The target was large ribosomal subunit protein bL28, a component of the bacterial ribosome. The site lay across its helices and neighbouring loops, where aliphatic side chains mixed with polar and charged ones.

Target sequence: MSRVCDITGQGKSFGNKVSHSNRKTKRTYLVNLHNVTLLSDILNRKFKFKVSSRTLRTIDYKGGFDLYLLNTSSRKLTDKAQKIKKLVKNAVAKGVKVSL

The starting design was a helical minibinder of 67 residues: SPEGYVDRMLKRIRENPEKYKRKVKNGDLEAFRELARKALPDASPEDVDFYAKAVFIHMAKKLARQQ

In silico complex, binder last:
Amino acid sequence: MSRVCDITGQGKSFGNKVSHSNRKTKRTYLVNLHNVTLLSDILNRKFKFKVSSRTLRTIDYKGGFDLYLLNTSSRKLTDKAQKIKKLVKNAVAKGVKVSL
Amino acid sequence: SPEGYVDRMLKRIRENPEKYKRKVKNGDLEAFRELARKALPDASPEDVDFYAKAVFIHMAKKLARQQ
Repeated sequence: MSRVCDITGQGKSFGNKVSHSNRKTKRTYLVNLHNVTLLSDILNRKFKFKVSSRTLRTIDYKGGFDLYLLNTSSRKLTDKAQKIKKLVKNAVAKGVKVSL
Repeated sequence: SPEGYVDRMLKRIRENPEKYKRKVKNGDLEAFRELARKALPDASPEDVDFYAKAVFIHMAKKLARQQ
């Protein structure tokens, strides 16, 4: 089972914080991951990802997947997400048509 | 680095959302270039044009989904 976010690669921090307190819970540093489908409006494509709750909130706050990718440094993205970011950048440069 | 450019543009759009919805409906990309120039004073002219188009397309697609 992958314990890392498909977009940011984050999720491997639990080992460093497990012994910090006298524990009886799973409030440790494991990242909660959700299987979600993210829509790229610019590409008119859907992508299935396993994504952390934090990243999902950030995507929503940034106005969607496309703008999140454009607003995020490529160094913070997985190879999979970087490929999609490049596709989005190219589509913007060419100009995409919008139907109402 | 263009990290944060979209955030700065969206902040200004949220201050007057009906203006920019109207501009999108009228196909007024130049209004978004003006927005980008104001929001991104440190950006190259190429980045200003790119992010104006990106945010314009984003809003146009979003409005189309709401129809």

All structures and effects on binding described here were inferred by computation, and none was observed experimentally.

The first trial, Asp7Asn + Phe50Met, lowered the predicted affinity. In the binder's first helix, Asp7 had formed a salt bridge with target Lys62 and a hydrogen bond to Asn71, while Phe50, in the fourth helix, had rested against target Leu70, Lys89 and Val92. The variant could not be placed reliably, so losing either the charge or the aromatic ring may have been responsible.

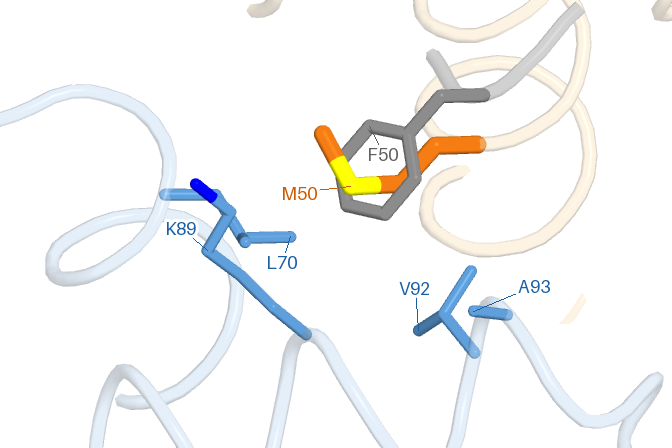
Phe50Met, with the old side chain gray, the new one orange, and target Leu70, Lys89, Val92 and Ala93 blue. Dashes in these pictures mark polar contacts in a single prediction; the text follows the consensus of the predictions, so the two can differ.

Val6Ile + Glu15Ala + Lys25Leu, in trial 2, was predicted to stabilize the complex and became the working design. Ile6 kept valine's contacts with target Leu67 and Asn71, including a backbone hydrogen bond, and its extra carbon may have filled that space better. Position 15 made no lasting contact before or after, while Leu25, in the second helix, now grazed target Leu100. Binder Arg65 also gained contact with target Leu39, so the improvement had several possible sources.

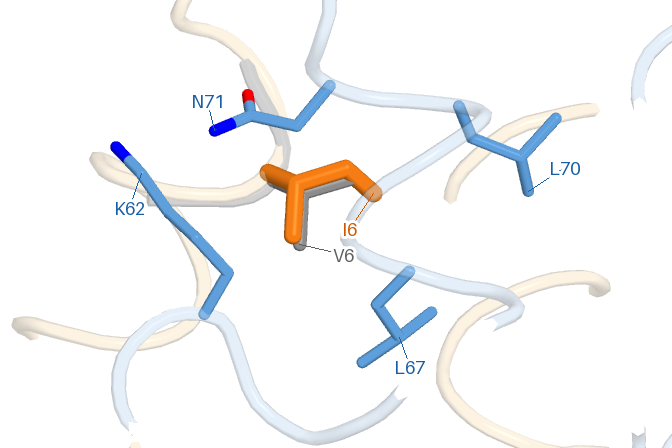
Val6Ile beside target Lys62, Leu67, Leu70 and Asn71.

Trial 3 introduced Ala54Met + Ala60Leu, which was far inferior by the score. These fourth-helix alanines had sat against target Val92 and Val98, respectively. A methyl group lets a helix approach closely, and longer side chains plausibly held it off, although no dependable binding mode emerged to show this.

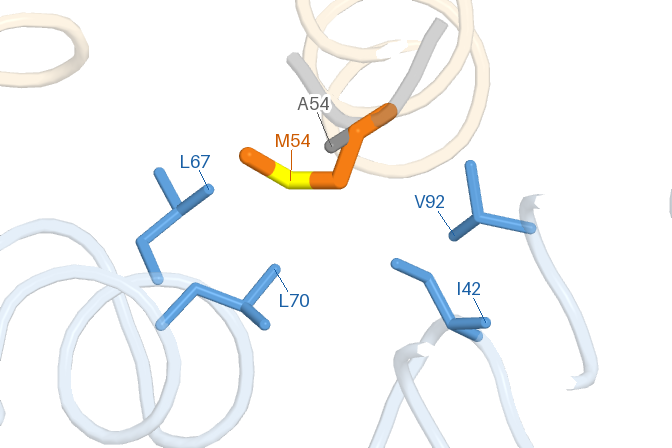
Ala54Met with target Ile42, Leu67, Leu70 and Val92.

With Lys53Ala + Ala54Ile in trial 4, predicted affinity was much lower. Alanine could not supply the hydrogen bond from Lys53 to the backbone of target Ala93, and isoleucine put a branched side chain where a methyl had met Val92. The binder's placement became uncertain, and either change could have caused that.

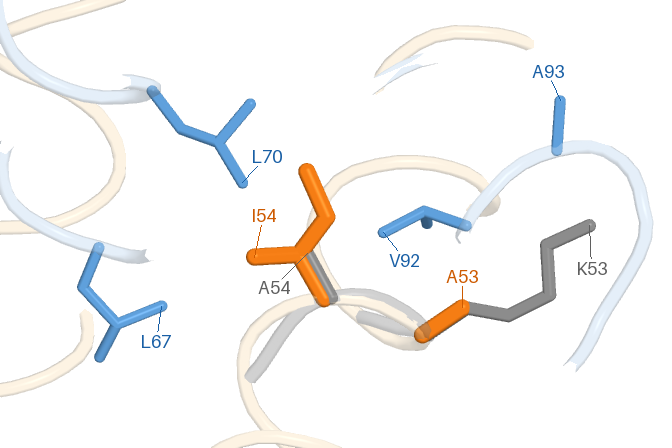
Lys53Ala + Ala54Ile laid onto the earlier design's pose, near target Leu67, Leu70, Val92 and Ala93.

Trial 5, Phe50Glu + Lys53Leu, was predicted to destabilize the complex severely. A carboxylate replaced the ring that had covered target Leu70 and Val92, and the amine available to Ala93 was again removed. Burying a charge against aliphatic groups is costly, but with no trustworthy model of the complex that explanation remained an inference.

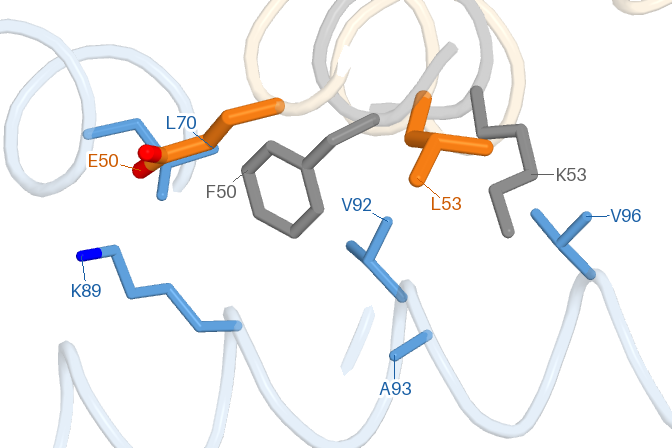
Phe50Glu + Lys53Leu with target Leu70, Lys89, Val92, Ala93 and Val96.

Gly4Ser, alone in trial 6, left predicted affinity essentially unchanged and was not kept. The glycine, in the binder's N-terminal loop, had made a backbone hydrogen bond to target Asn71, whereas serine only brushed that residue. The bond apparently contributed little.

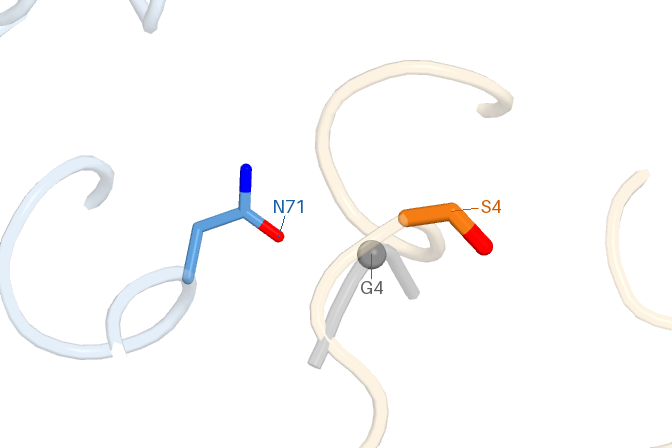
Gly4Ser next to target Asn71.

In trial 7, Ile6Val + Arg65Val proved markedly inferior by the score. Val6 retained the contacts with target Leu67 and Asn71, but Val65 lost both the salt bridge to target Asp41 and the packing against Leu39. Arginine offers reach and positive charge, and valine has neither. Its loss seemed the likelier cause, though the reversion at position 6 may have added to it.

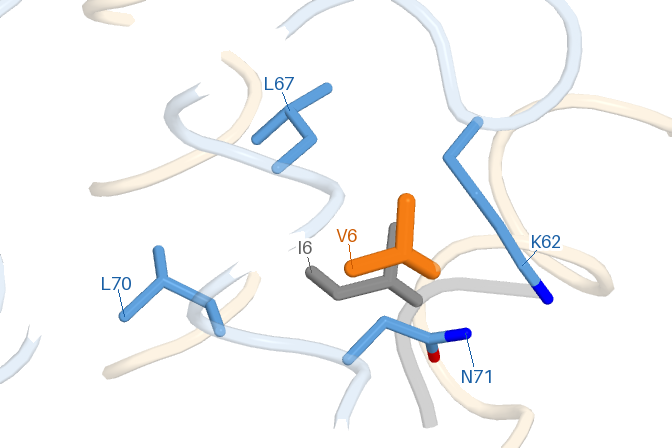
Ile6Val beside target Lys62, Leu67, Leu70 and Asn71.

Trial 8 combined Asp7Tyr + Lys53Ile and gave a much lower predicted affinity. Tyr7 gave up the salt bridge to target Lys62, instead leaning on Tyr61 and hydrogen bonding to it. Ile53 exchanged the bond to the backbone of target Ala93 for nonpolar contact with Val92. Both mutations traded away polar interactions, and this trial could not separate their costs.

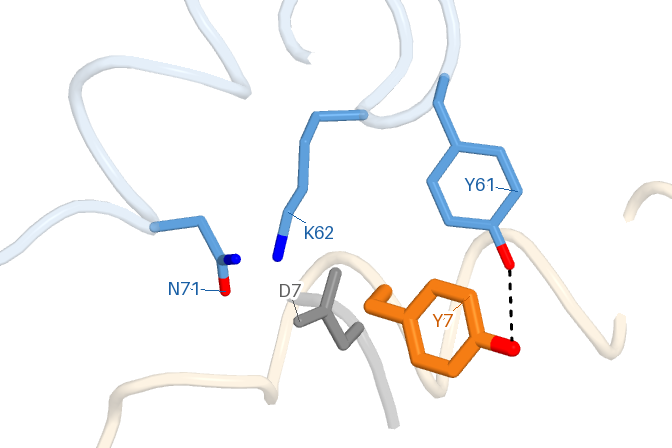
Asp7Tyr with target Tyr61, Lys62 and Asn71.

For Glu3Asp + His58Gln, trial 9, predicted affinity was higher, and both mutations entered the working design. The shorter Asp3 lay against target Ser73, where glutamate had paired with Lys76. Gln58 preserved what histidine had been doing in the working design, touching target Leu67 and hydrogen bonding to the Gly63 backbone. Elsewhere, binder Ala60 reached target Leu100, while binder Leu10 and Lys61 lost their contacts with target Leu67 and Val98. These exchanges did not clearly explain the gain.

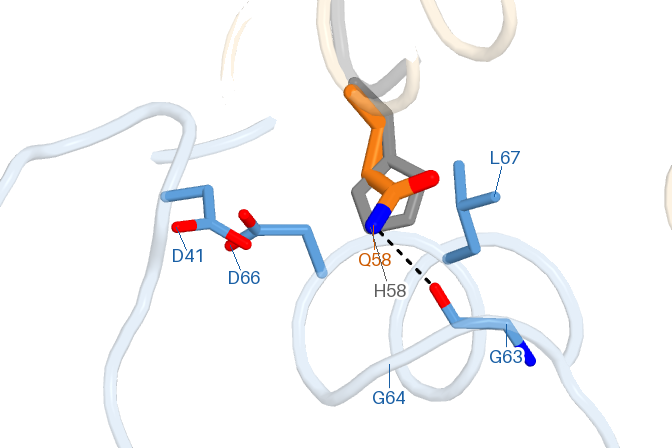
His58Gln among target Asp41, Gly63, Gly64, Asp66 and Leu67.

Trial 10 made the single mutation Gln58Ser, which was predicted to stabilize the complex and was carried forward. Serine still touched target Leu67 but no longer bonded to the Gly63 backbone, which now accepted a hydrogen bond from the binder's own Lys62. The smaller side chain may have let the helix settle so that this lysine, one turn along, could take over.

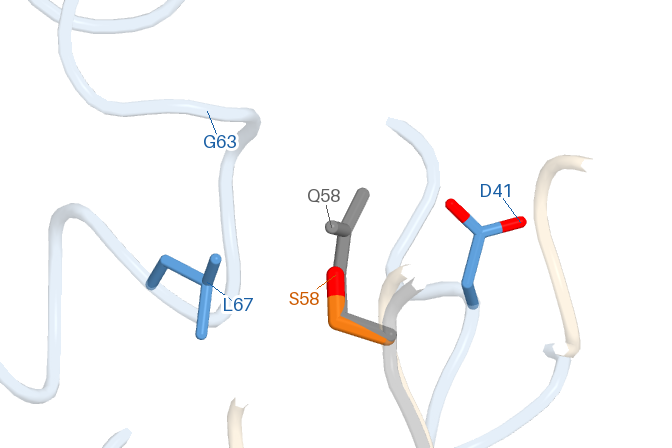
Gln58Ser near target Asp41, Gly63 and Leu67.

Phe50Asp + Ala60Val, in trial 11, was inferior by the score. Asp50 held on to target Val92 but lost Leu70 and Lys89, and position 60 shifted from target Val98 to Leu100. The bond from binder Lys62 to target Gly63 also disappeared. New contacts, including binder Arg14 with target Tyr61 and binder Val55 with target Leu67, did not compensate. A short acid probably covered the hydrophobic surface poorly, though Val60 may have shared the blame.

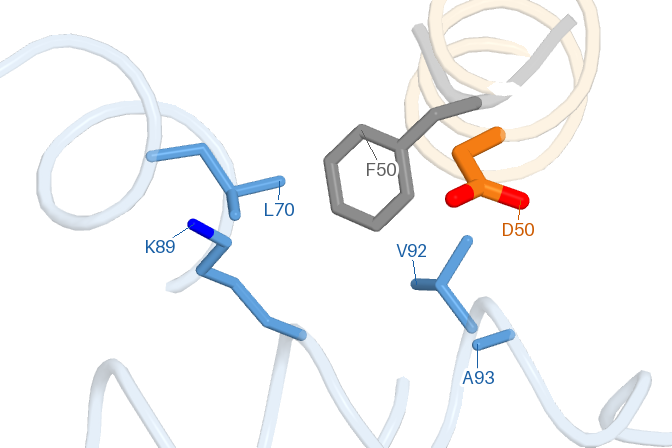
Phe50Asp with target Leu70, Lys89, Val92 and Ala93.

Trial 12, Ile6Leu + Ala54Ile, was predicted to destabilize the complex strongly. Yet both residues touched more of the target: Leu6 added Leu70, and Ile54 reached Ile42, Leu67 and Leu70 as well as Val92. Binder Lys62 meanwhile lost its bond to target Gly63. Given the earlier results at position 54, the added contacts more likely reflected crowding than a better fit.

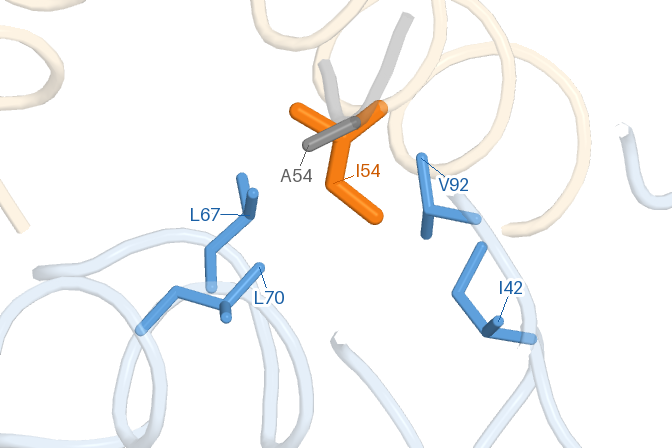
Ala54Ile among target Ile42, Leu67, Leu70 and Val92.

Asp7Tyr returned by itself in trial 13, was about level by the score, and was not adopted. Tyrosine lost the salt bridge but packed against target Tyr61 and Lys62, with a hydrogen bond to Tyr61 and a backbone one to Asn71. Binder Asp3 also gained a backbone bond to that asparagine. This apparently even trade cast suspicion on Lys53Ile in trial 8, although the working design had changed since then.

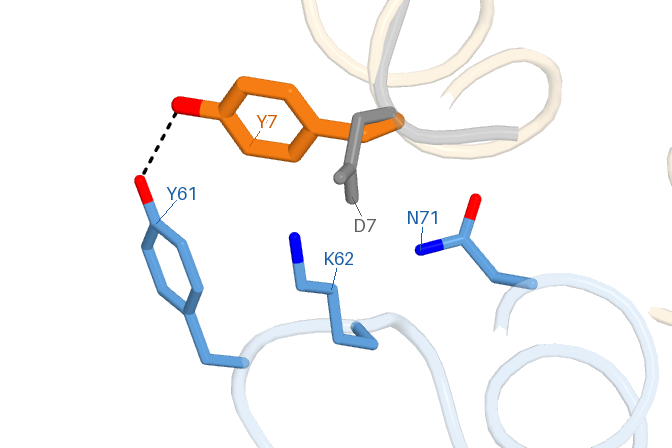
Asp7Tyr beside target Tyr61, Lys62 and Asn71.

In trial 14, Ala54Glu + Lys62Ile lowered predicted affinity sharply. The binder adopted a different pose, in which neither new residue engaged the target consistently, so their predecessors' contacts with target Val92 and Gly63 were gone. Glutamate presumably suited the close nonpolar spot in neither size nor charge, and isoleucine had no side-chain donor to offer the target's backbone.

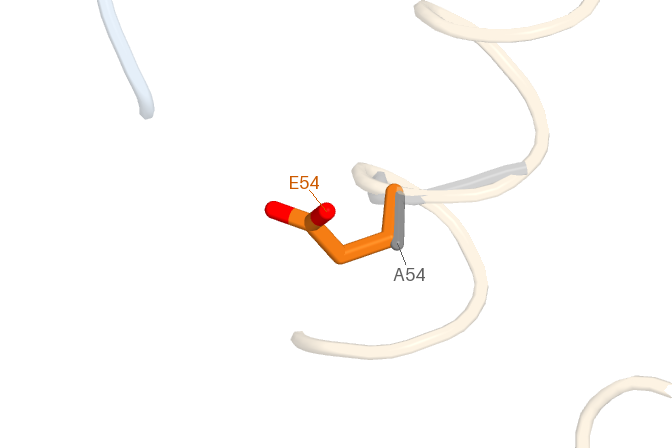
Ala54Glu, with the old binder laid onto the new pose and no target residue close enough to draw.

Trial 15, Phe50Leu + Val55Ile + Lys62Arg, was predicted to leave the complex about as stable as before, and the working design stayed. Leu50 kept target Lys89 and Val92 but lost Leu70, while Ile55 pressed against Leu67, which valine had only skimmed. Arg62 touched target Gly63 without the hydrogen bond. Binder Gly4 and Asp7 gained backbone bonds to target Asn71, and binder Arg14 met target Tyr61. Each mutation preserved hydrophobicity or charge, and small gains and losses may have cancelled.

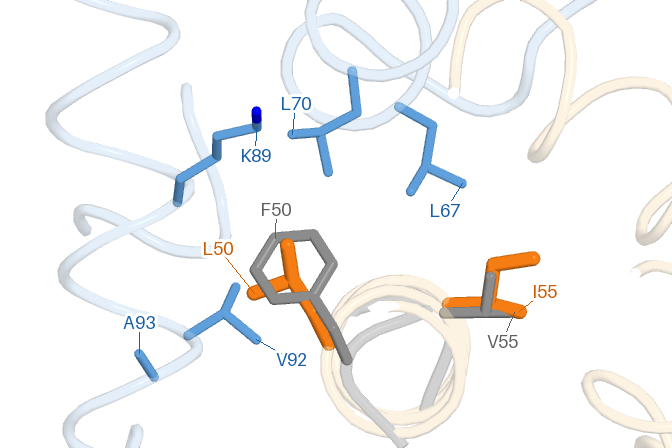
Phe50Leu + Val55Ile with target Leu67, Leu70, Lys89, Val92 and Ala93.

Arg22Lys, in trial 16, made no appreciable difference to predicted affinity and was not retained. Neither side chain at this second-helix position had a persistent target contact, and the charge was conserved. Binder Arg14 again came against target Tyr61, without evident benefit.

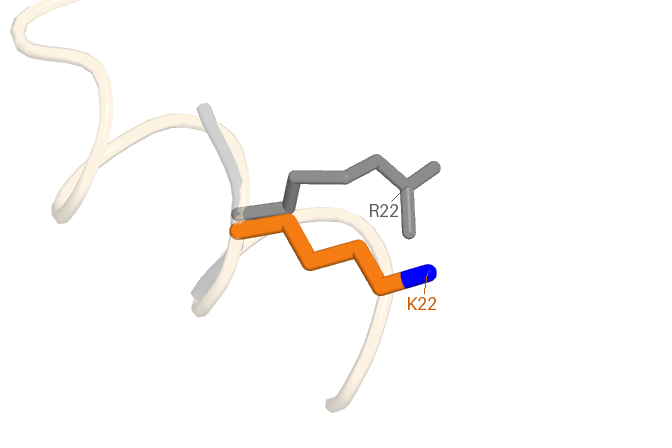
Arg22Lys, with no target residue near enough to be drawn.

The best design was therefore the one from trial 10: SPDGYIDRMLKRIRANPEKYKRKVLNGDLEAFRELARKALPDASPEDVDFYAKAVFISMAKKLARQQ

It carried Glu3Asp + Val6Ile + Glu15Ala + Lys25Leu + His58Ser, was far superior to the start by the score, and had a confidently modelled interface.

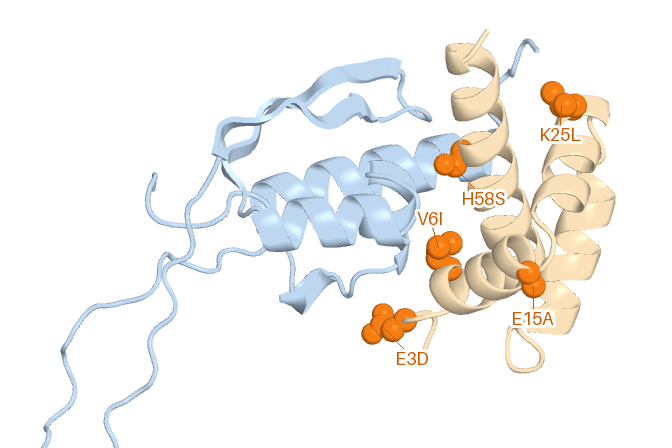
The final complex, with the target pale blue, the binder pale orange, and side chains that differ from the start as orange spheres.

The predictions favored a binder that laid its fourth helix closely along the target's aliphatic surface. That meant a large hydrophobic residue at position 50 against target Leu70, Lys89 and Val92, alanines at 54 and 60 against Val92 and Val98, and serine rather than glutamine at 58 beside Leu67. Binder Ile57, never varied, covered target Ile42, Val96 and Val98, while Ile6 met target Leu67 and Asn71 from the first helix. Around this core, the favored polar pairings joined binder Arg65 to target Asp41, binder Lys62 to the backbone of target Gly63, and binder Asp7 to target Lys62, although tyrosine served about equally at position 7.

The changes to avoid, all inferred from combined mutations, were bulk or charge at binder position 54, an acid at 50, larger side chains at 60, and removal of Arg65. Replacing Lys53 also always accompanied a large predicted loss, even though it made no steady contact in the final model.